Substitutions in a minibinder against a Flexilinea flocculi protein

The target is a methyltransferase domain-containing protein from Flexilinea flocculi, possibly just one domain of it. The site combines a largely hydrophobic helix face with neighboring helices, strands and loops that offer both nonpolar and charged groups.

Target sequence: MTKRLVQLSGIPAHAAIADLGCGEGIVCEFLHRNGFEPTGVDLSKHFINSNEIKFIQADFLDLPLISNSFDAVMMECVLSIQNDLSTGLSEARRILKQSGLLLLSDLYLHSDQDSDCNLITMNQYLEIIRKMGFQIIQWEDHTRELRDLIFKILWEQDSIEPCCFPNGQHGMKGSRNLGYFILIGRKNAHTYG

Starting binder, 63 residues: MKKEFKKLLLVFLIQISEDDDEFEEFGSKISEEKFEKLKNILKTPENRRELLKFIKKYELENL

Modelled complex:
């Protein structure tokens, strides 16, 4: 998922990339090894030990980063935790250079659901991203890729037993409404009010 | 990997599954009450994000 997102973006070597919500910095380490110049931002201060990767403890809704300074901004699994997606996207747009790239991946709803879940549909993501001043270059559905990866993790940990398949007696129908996507956006010249 | 975390991953897998029938047998190993509790834990955005961070780390370190 992350590797495909970076590949799909076509960002050049040595590009300055802000990874918003980087966690301990595993993606930043991956980006660095692949010839990019990452800066990781997270509310947590438990970053990997590195002399070559810049990490900042901060809220990505109010970044201590200079406007128009990054070639790309990466936001993986961070928009889906926000009550207001506009603020995070506004900060991502601010720190991006002209024509800079937005690299997103996150959960979405296959169909509109009640407010019990802080998730939105793919069409709602596309509408908000465009409204916040990004052109949608490309996106891919990665629901199957996420599913297969979780299954592989559980299988390799001997956590899936034969009696977990098939034909349970629980009413689990209607619980399957989550998808996963990757998306490339480009900062446009202006946002219309 | 903790036994309870594995159960949380299984419940998450069910929510992403494309076939409604693939994991019905899983429910027979977890009481309906416990399944609903785990499902409710996954309604919290921060809990879903922590699961996704774990999965992403696994992908980058092992694939």
């Amino acid at each position: 998922m992350t590797k495909r997102l970076v590949q799909l973006s076509g960002i050049p070597a040595h590009a300055a990339i802000a990874d918003l919500g980087c966690g301990e910095g595993i993606v930043c380490e991956f980006l660095h090894r692949n010839g990019f110049e990452p800066t990781g931002v997270d509310l947590s201060k438990h970053f990997i030990n590195s002399n070559e990767i810049k990490f900042i403890q901060a809220d990505f809704l109010d970044l201590p980063l200079i406007s128009n300074s990054f070639d790309a901004v990466m936001m993986e699994c961070v928009l889906s935790i926000q009550n207001d997606l506009s603020t995070g996207l506004s900060e991502a747009r601010r720190i991006l250079k002209q024509s800079g790239l937005l690299l997103l991946s996150d959960l979405y709803l296959h169909s509109d659901q009640d407010s019990d879940c802080n998730l939105i549909t793919m069409n709602q993501y596309l509408e908000i991203i465009r409204k916040m001043g990004f052109q949608i270059i490309q996106w891919e559905d990665h629901t199957r890729e996420l599913r297969d990866l979780i299954f592989k993790i559980l299988w390799e940990q001997d956590s899936i037993e034969p009696c977990c398949f098939p034909n349970g007696q629980h009413g689990m129908k209607g619980s399957r409404n989550l998808g996963y996507f990757i998306l490339i956006g480009r900062k446009n010249a202006h946002t219309y009010g | 990997m903790k036994k309870e975390f594995k159960k949380l991953l299984l419940v998450f897998l069910i929510q992403i599954s494309e076939d409604d029938d693939e994991f019905e047998e899983f429910g027979s190993k977890i009481s309906e009450e416990k399944f609903e509790k785990l499902k409710n834990i996954l309604k919290t955005p921060e809990n879903r994000r922590e699961l996704l961070k774990f999965i992403k780390k696994y992908e980058l370190e092992n694939l």

All structures and binding changes here are computed, not measured. Each mutant is built on and compared with the current lead, initially the starting binder. Substitutions always belong to the binder.

1. What does E25K+Y58T do? E25 rests against target P166 and N167, while Y58, in binder helix 4, contacts target L149 and I153 and hydrogen-bonds to E156. Prediction: Computed binding goes down. K25 makes a backbone hydrogen bond with target C163, but T58 reaches only target I153. Losing the aromatic ring may leave the target helix poorly covered.

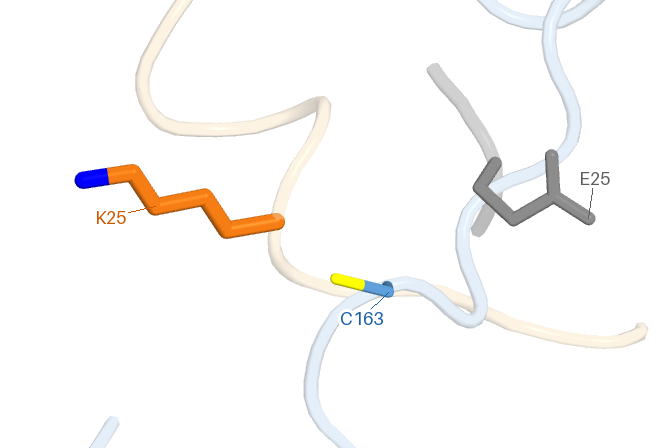
E25K beside target C163, with the old side chain gray, the new one orange and target residues blue. Dashes in these pictures mark polar contacts in a single prediction; the text counts only contacts that most of the models share.

2. How about D21P+K29R+E32D? D21 grazes target R176, K29 meets target C163 and forms a salt bridge with E161, and E32 touches target H170. Prediction: The calculation shows little change. P21 and D32 have no steady partners and R29 only brushes target C164, suggesting that the original contacts contribute little.

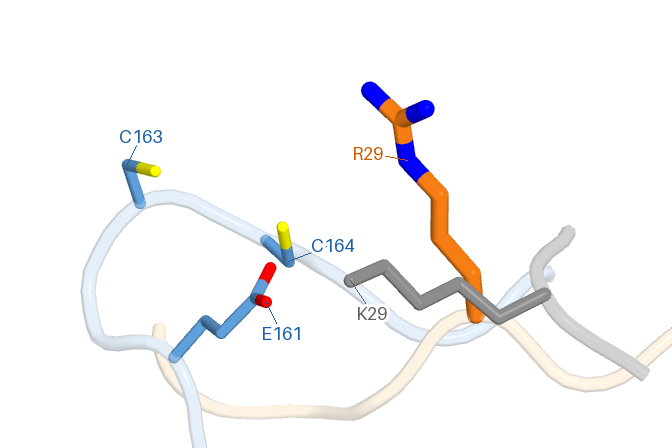
K29R with target E161, C163 and C164.

3. What follows from L13I+I16L+E24M? In binder helix 1, L13 contacts target R147, I150 and F151, and I16 contacts target T143, L146 and R147. Binder E24 skims a target loop. Prediction: The mutant is predicted to be tolerated, without gain. I13 keeps the same partners, L16 adds target L178 and G179, and M24 stays peripheral. Swapping these isomers probably preserves the hydrophobic fit.

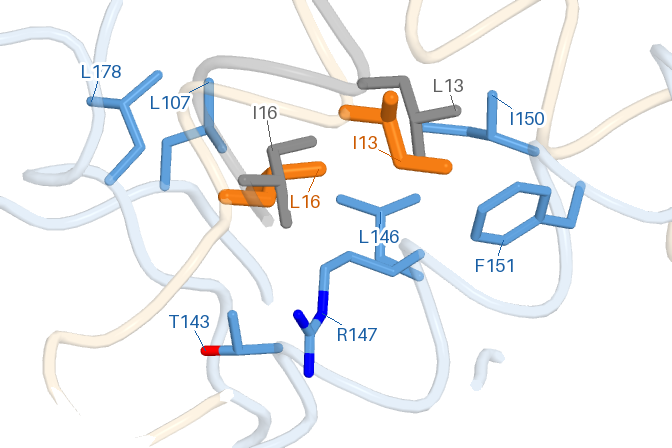
I16L and L13I among target L146, R147, I150, F151 and L178.

4. Where does D21S+F26L+L60M land? D21 lies near target R176, F26 touches target C164, and L60 nestles among target K3, I26, V27 and F30. Prediction: It comes out about level. S21 and L26 make little or no contact, while M60 meets target T2, I26 and F30. Flexible, nonpolar methionine seems an adequate stand-in there.

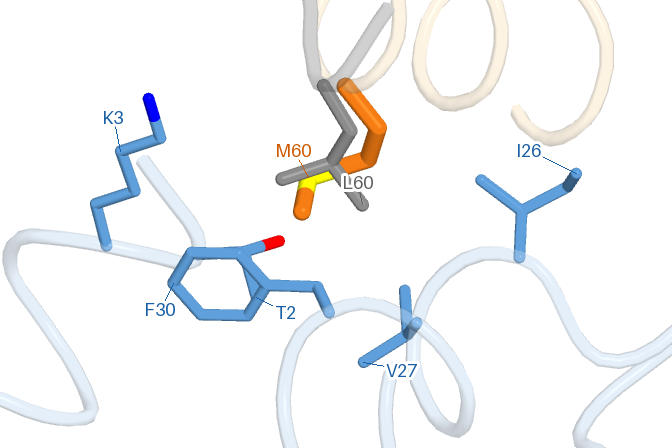
L60M with target T2, K3, I26, V27 and F30.

5. What happens with Q15K+I16E+K57R? Q15 pairs its backbone with target N177 and L178, I16 sits against target T143, L146 and R147, and K57 forms a salt bridge with target E24. Prediction: The calculation strongly disfavors it. R57 keeps the bridge, but E16 leaves the target helix and takes over the backbone pairing from position 15. A charge in a nonpolar spot plausibly forces this rearrangement.

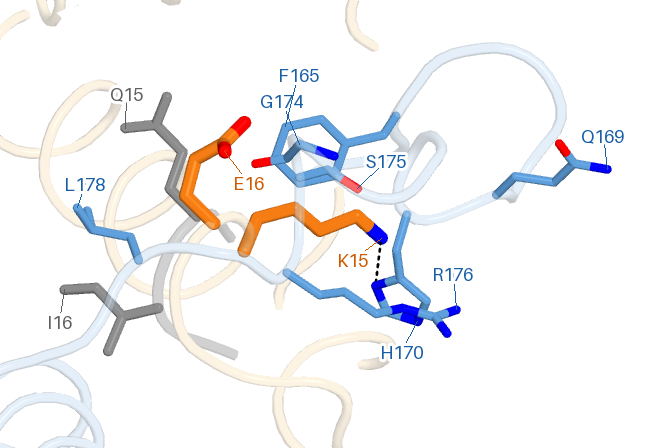
I16E and Q15K near target S175, R176 and L178.

6. How does E32T+F35L+P45Y fare? The original residues touch target H170, M172 and I81, respectively. Prediction: It is predicted to destabilize the complex. L35 and Y45 keep their partners. T32 loses its contact, but so does D32 in mutant 2 at no evident cost, so these contacts leave the result unexplained.

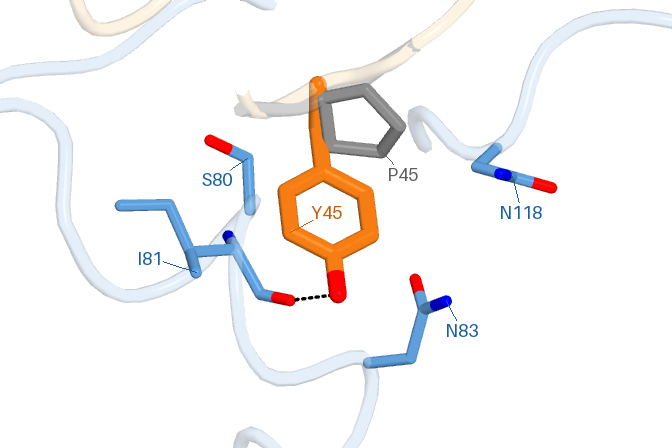
P45Y with target S80, I81, N83 and N118.

7. What about I55M+E59M? I55 lies across target L146, L149, I150 and I153, while E59 touches target L149 and hydrogen-bonds to the backbone of target M1. Prediction: This mutant comes out behind. M55 no longer reaches target L149, and M59 lacks the hydrogen bond. Either loss could be responsible.

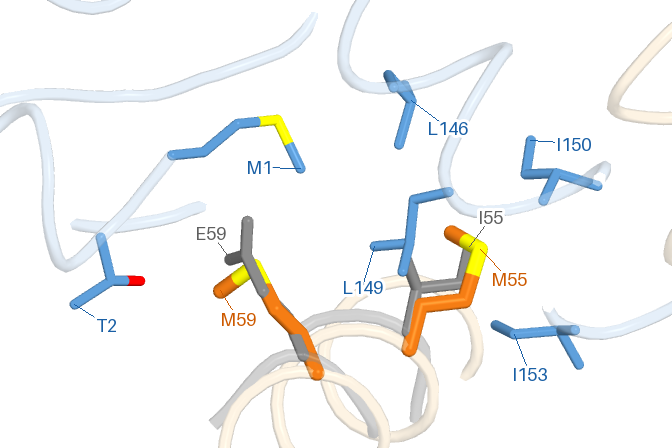
I55M and E59M with target M1, L146, L149, I150 and I153.

8. What comes of E18W+E24F+E59R? E18 forms a salt bridge with target R144, binder E24 skims the loop around target H170, and E59 holds the backbone of target M1. Prediction: Computed binding goes down sharply. The binder shifts, with W18 against target H110, F24 still peripheral, and R59 engaging target T2 and E76. Reversing the charge at 59 may favor a poorer placement, despite the new salt bridge.

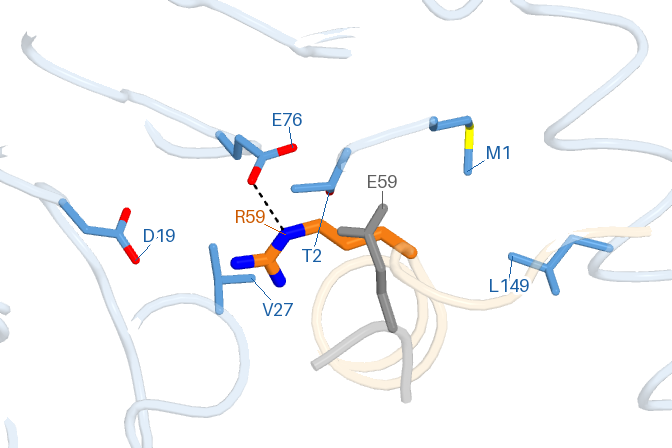
E59R with target M1, T2, E76 and L149.

9. What does I16L+Y58W bring? I16 contacts target T143, L146 and R147, and Y58 contacts target L149, I153 and E156. Prediction: The pair is predicted to stabilize the complex, and this mutant becomes the current lead. L16 adds target L178 and G179. W58 gives up tyrosine's hydrogen bond but spreads over target L149, K152, I153 and E156. Since mutant 3 carries I16L without gain, the larger ring is the likelier contributor, though neither substitution is tested alone.

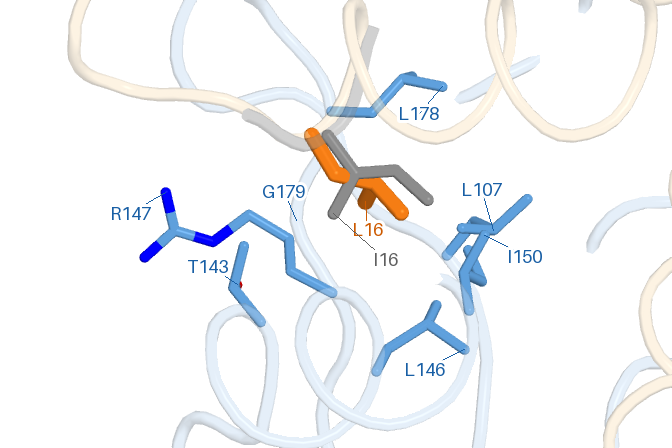
I16L with target T143, L146, R147, L178 and G179.

10. How does L10A+R48Y+L60Y compare? L10 touches target F165. R48 contacts target L107 and L119 and hydrogen-bonds to the C117 backbone, while L60 occupies the patch around target V27. Prediction: The calculation disfavors it. A10 keeps its partner, but Y48 loses the hydrogen bond, and Y60 leaves target K3 and V27 while bonding to R33. The rigid rings may fit these spots less well.

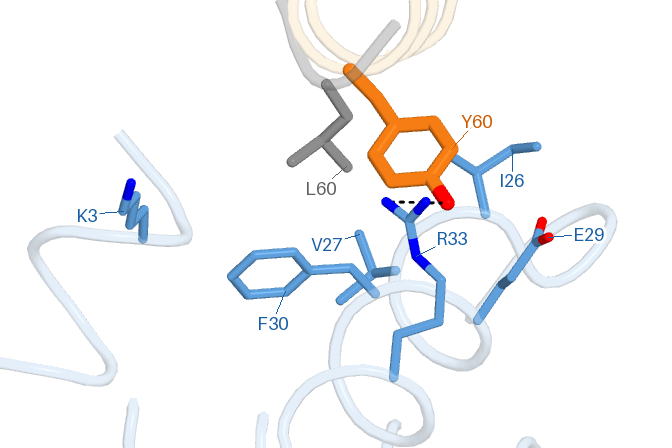
L60Y with target K3, I26, V27, F30 and R33.

11. And E59V+L60I? E59 bonds to the backbone of target M1, and L60 contacts target K3, I26, V27 and F30. Prediction: The pair is predicted to be severely damaging. V59 still touches target M1 but lacks the hydrogen bond, and I60 now meets only target V27 and E76. Both new side chains branch close to the backbone, which may also strain the end of helix 4.

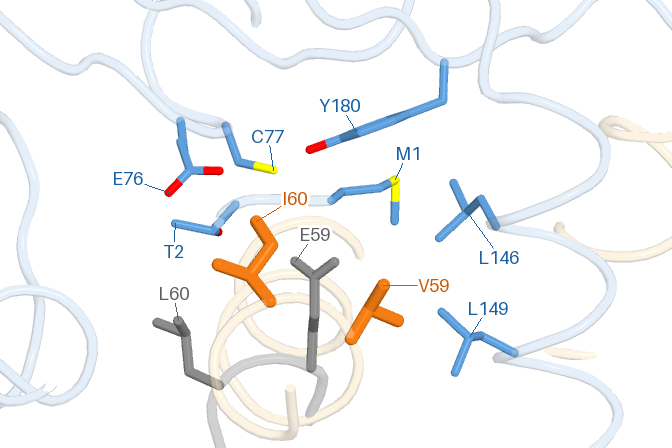
L60I and E59V near target M1, E76 and L149.

12. What is the effect of F35P+W58H? F35, in binder helix 3, touches target P166 in the current lead, and W58 covers target L149, K152, I153 and E156. Prediction: The mutant comes out far behind. The binder moves, P35 has no steady contact, and H58 retains only target I153. Proline may disturb its helix, and the smaller ring echoes the lost coverage in mutant 1.

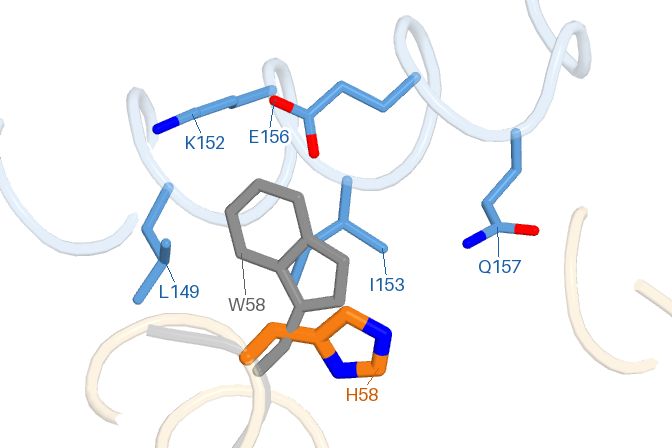
W58H with target L149, K152, I153 and E156.

13. Where does E22D+S28E fall? In binder helix 2, E22 forms a salt bridge with target R147, and S28 touches target C164. Prediction: Computed binding is essentially unchanged. Neither new residue holds a steady contact, so both interactions appear dispensable.

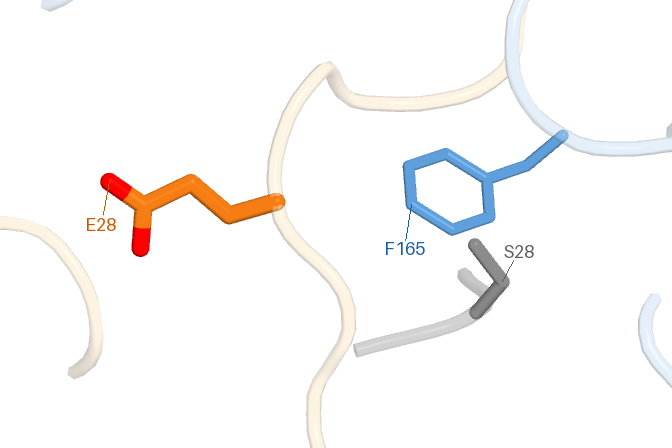
S28E near target F165.

14. What should we expect of D20E+F26L? D20 forms a salt bridge with target R176, while F26 contacts target F151 and F165 and pairs with the latter's backbone. Prediction: The pair is predicted to be tolerated, and the current lead stays. E20 holds target R176 through a backbone hydrogen bond, and L26 settles against target C164. This region seems able to trade partners.

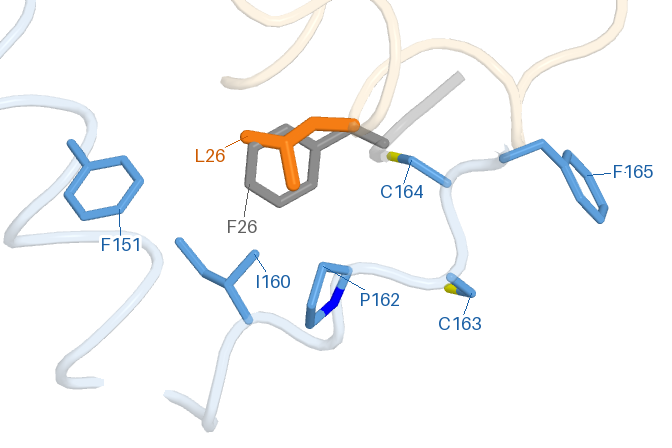
F26L with target F151, C164 and F165.

15. How does Q15M+F26L+L52M turn out? Q15 pairs its backbone with target N177 and L178, F26 contacts target F151 and F165, and L52 sits among target C77, L107, L146 and Y180. Prediction: Computed binding goes up greatly, making this the current lead. M15 keeps the backbone pairing, L26 merely grazes target W155, and M52 retains its partners except target L107. Elsewhere, binder S17 gains a backbone hydrogen bond to target R176, and binder F23 meets target Q169 and K173. F26L brings no gain in mutants 4 and 14, so the methionines may permit a better overall fit, but the contacts do not single out a cause.

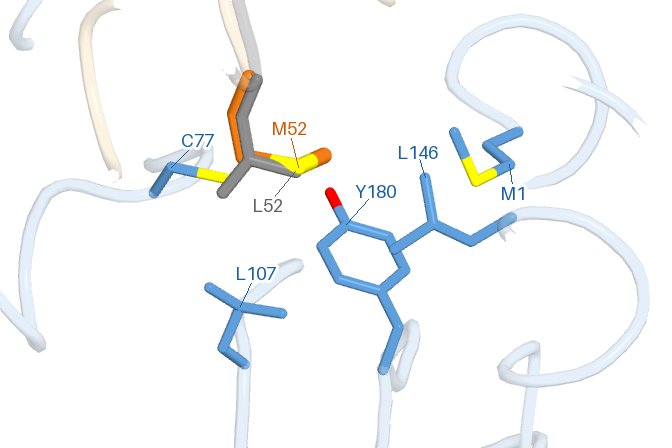
L52M with target C77, L107, L146 and Y180.

16. What results from K7E+L16F+F54M? K7 has no steady partner, L16 contacts target L146, R147, L178 and G179, and F54 leans on target I153. Prediction: The mutant is predicted to be damaging. E7 and M54 lack steady contacts. F16 extends to target L107 and I150, while binder F12 and I55 lose target L146. Crowding by the new ring, or losing the ring at 54, could explain the decline.

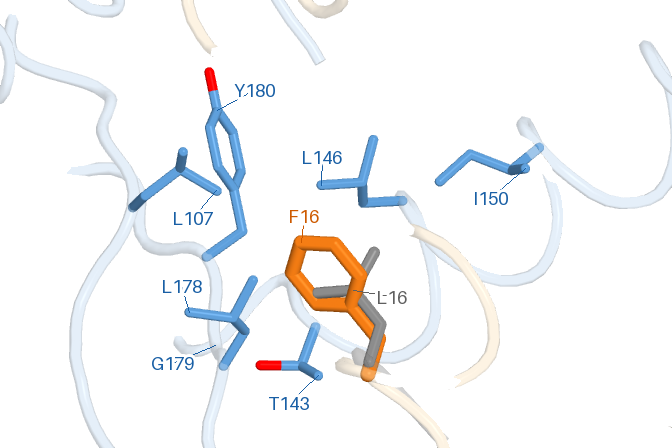
L16F with target L107, T143, L146, I150 and L178.

The best design by prediction is mutant 15, which carries Q15M+I16L+F26L+L52M+Y58W and has far better computed binding than the start.

Final sequence: MKKEFKKLLLVFLIMLSEDDDEFEELGSKISEEKFEKLKNILKTPENRRELMKFIKKWELENL

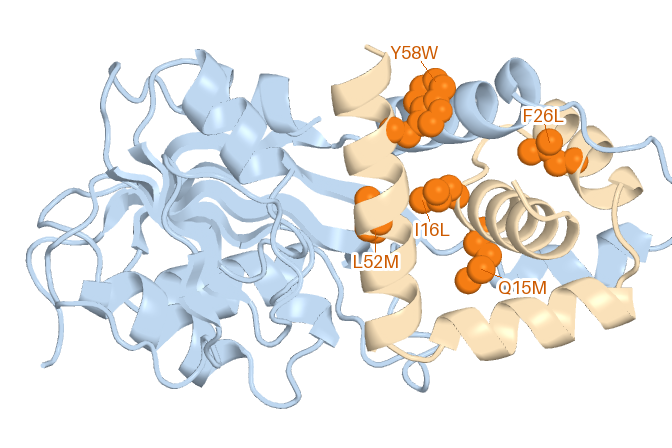
The whole final complex, with the target pale blue, the binder pale orange and side chains that differ from the start as orange spheres.

So what does this target want? The predictions favor hydrophobic coverage of its helix from L146 to L154, supplied by binder positions 9, 12, 13, 16, 52, 54, 55 and 58. The favored combination has leucine at 16, isoleucine at 55, a broad tryptophan at 58, and methionines at 15 and 52, with the backbone of 15 paired to target N177 and L178. Binder position 60 accepts leucine or methionine against target I26 and F30.

Around this core, the modelled binder keeps E59 and R48 for hydrogen bonds to the target backbone, and R49, K56 and K57 opposite target D42, E76 and E24. Much of binder helix 2 appears permissive. Because substitutions come in groups, individual blame remains an inference, but the predictions disfavor designs with a charge or aromatic ring at 16, a smaller residue at 58, a replacement for glutamate at 59, isoleucine or tyrosine at 60, or proline at 35.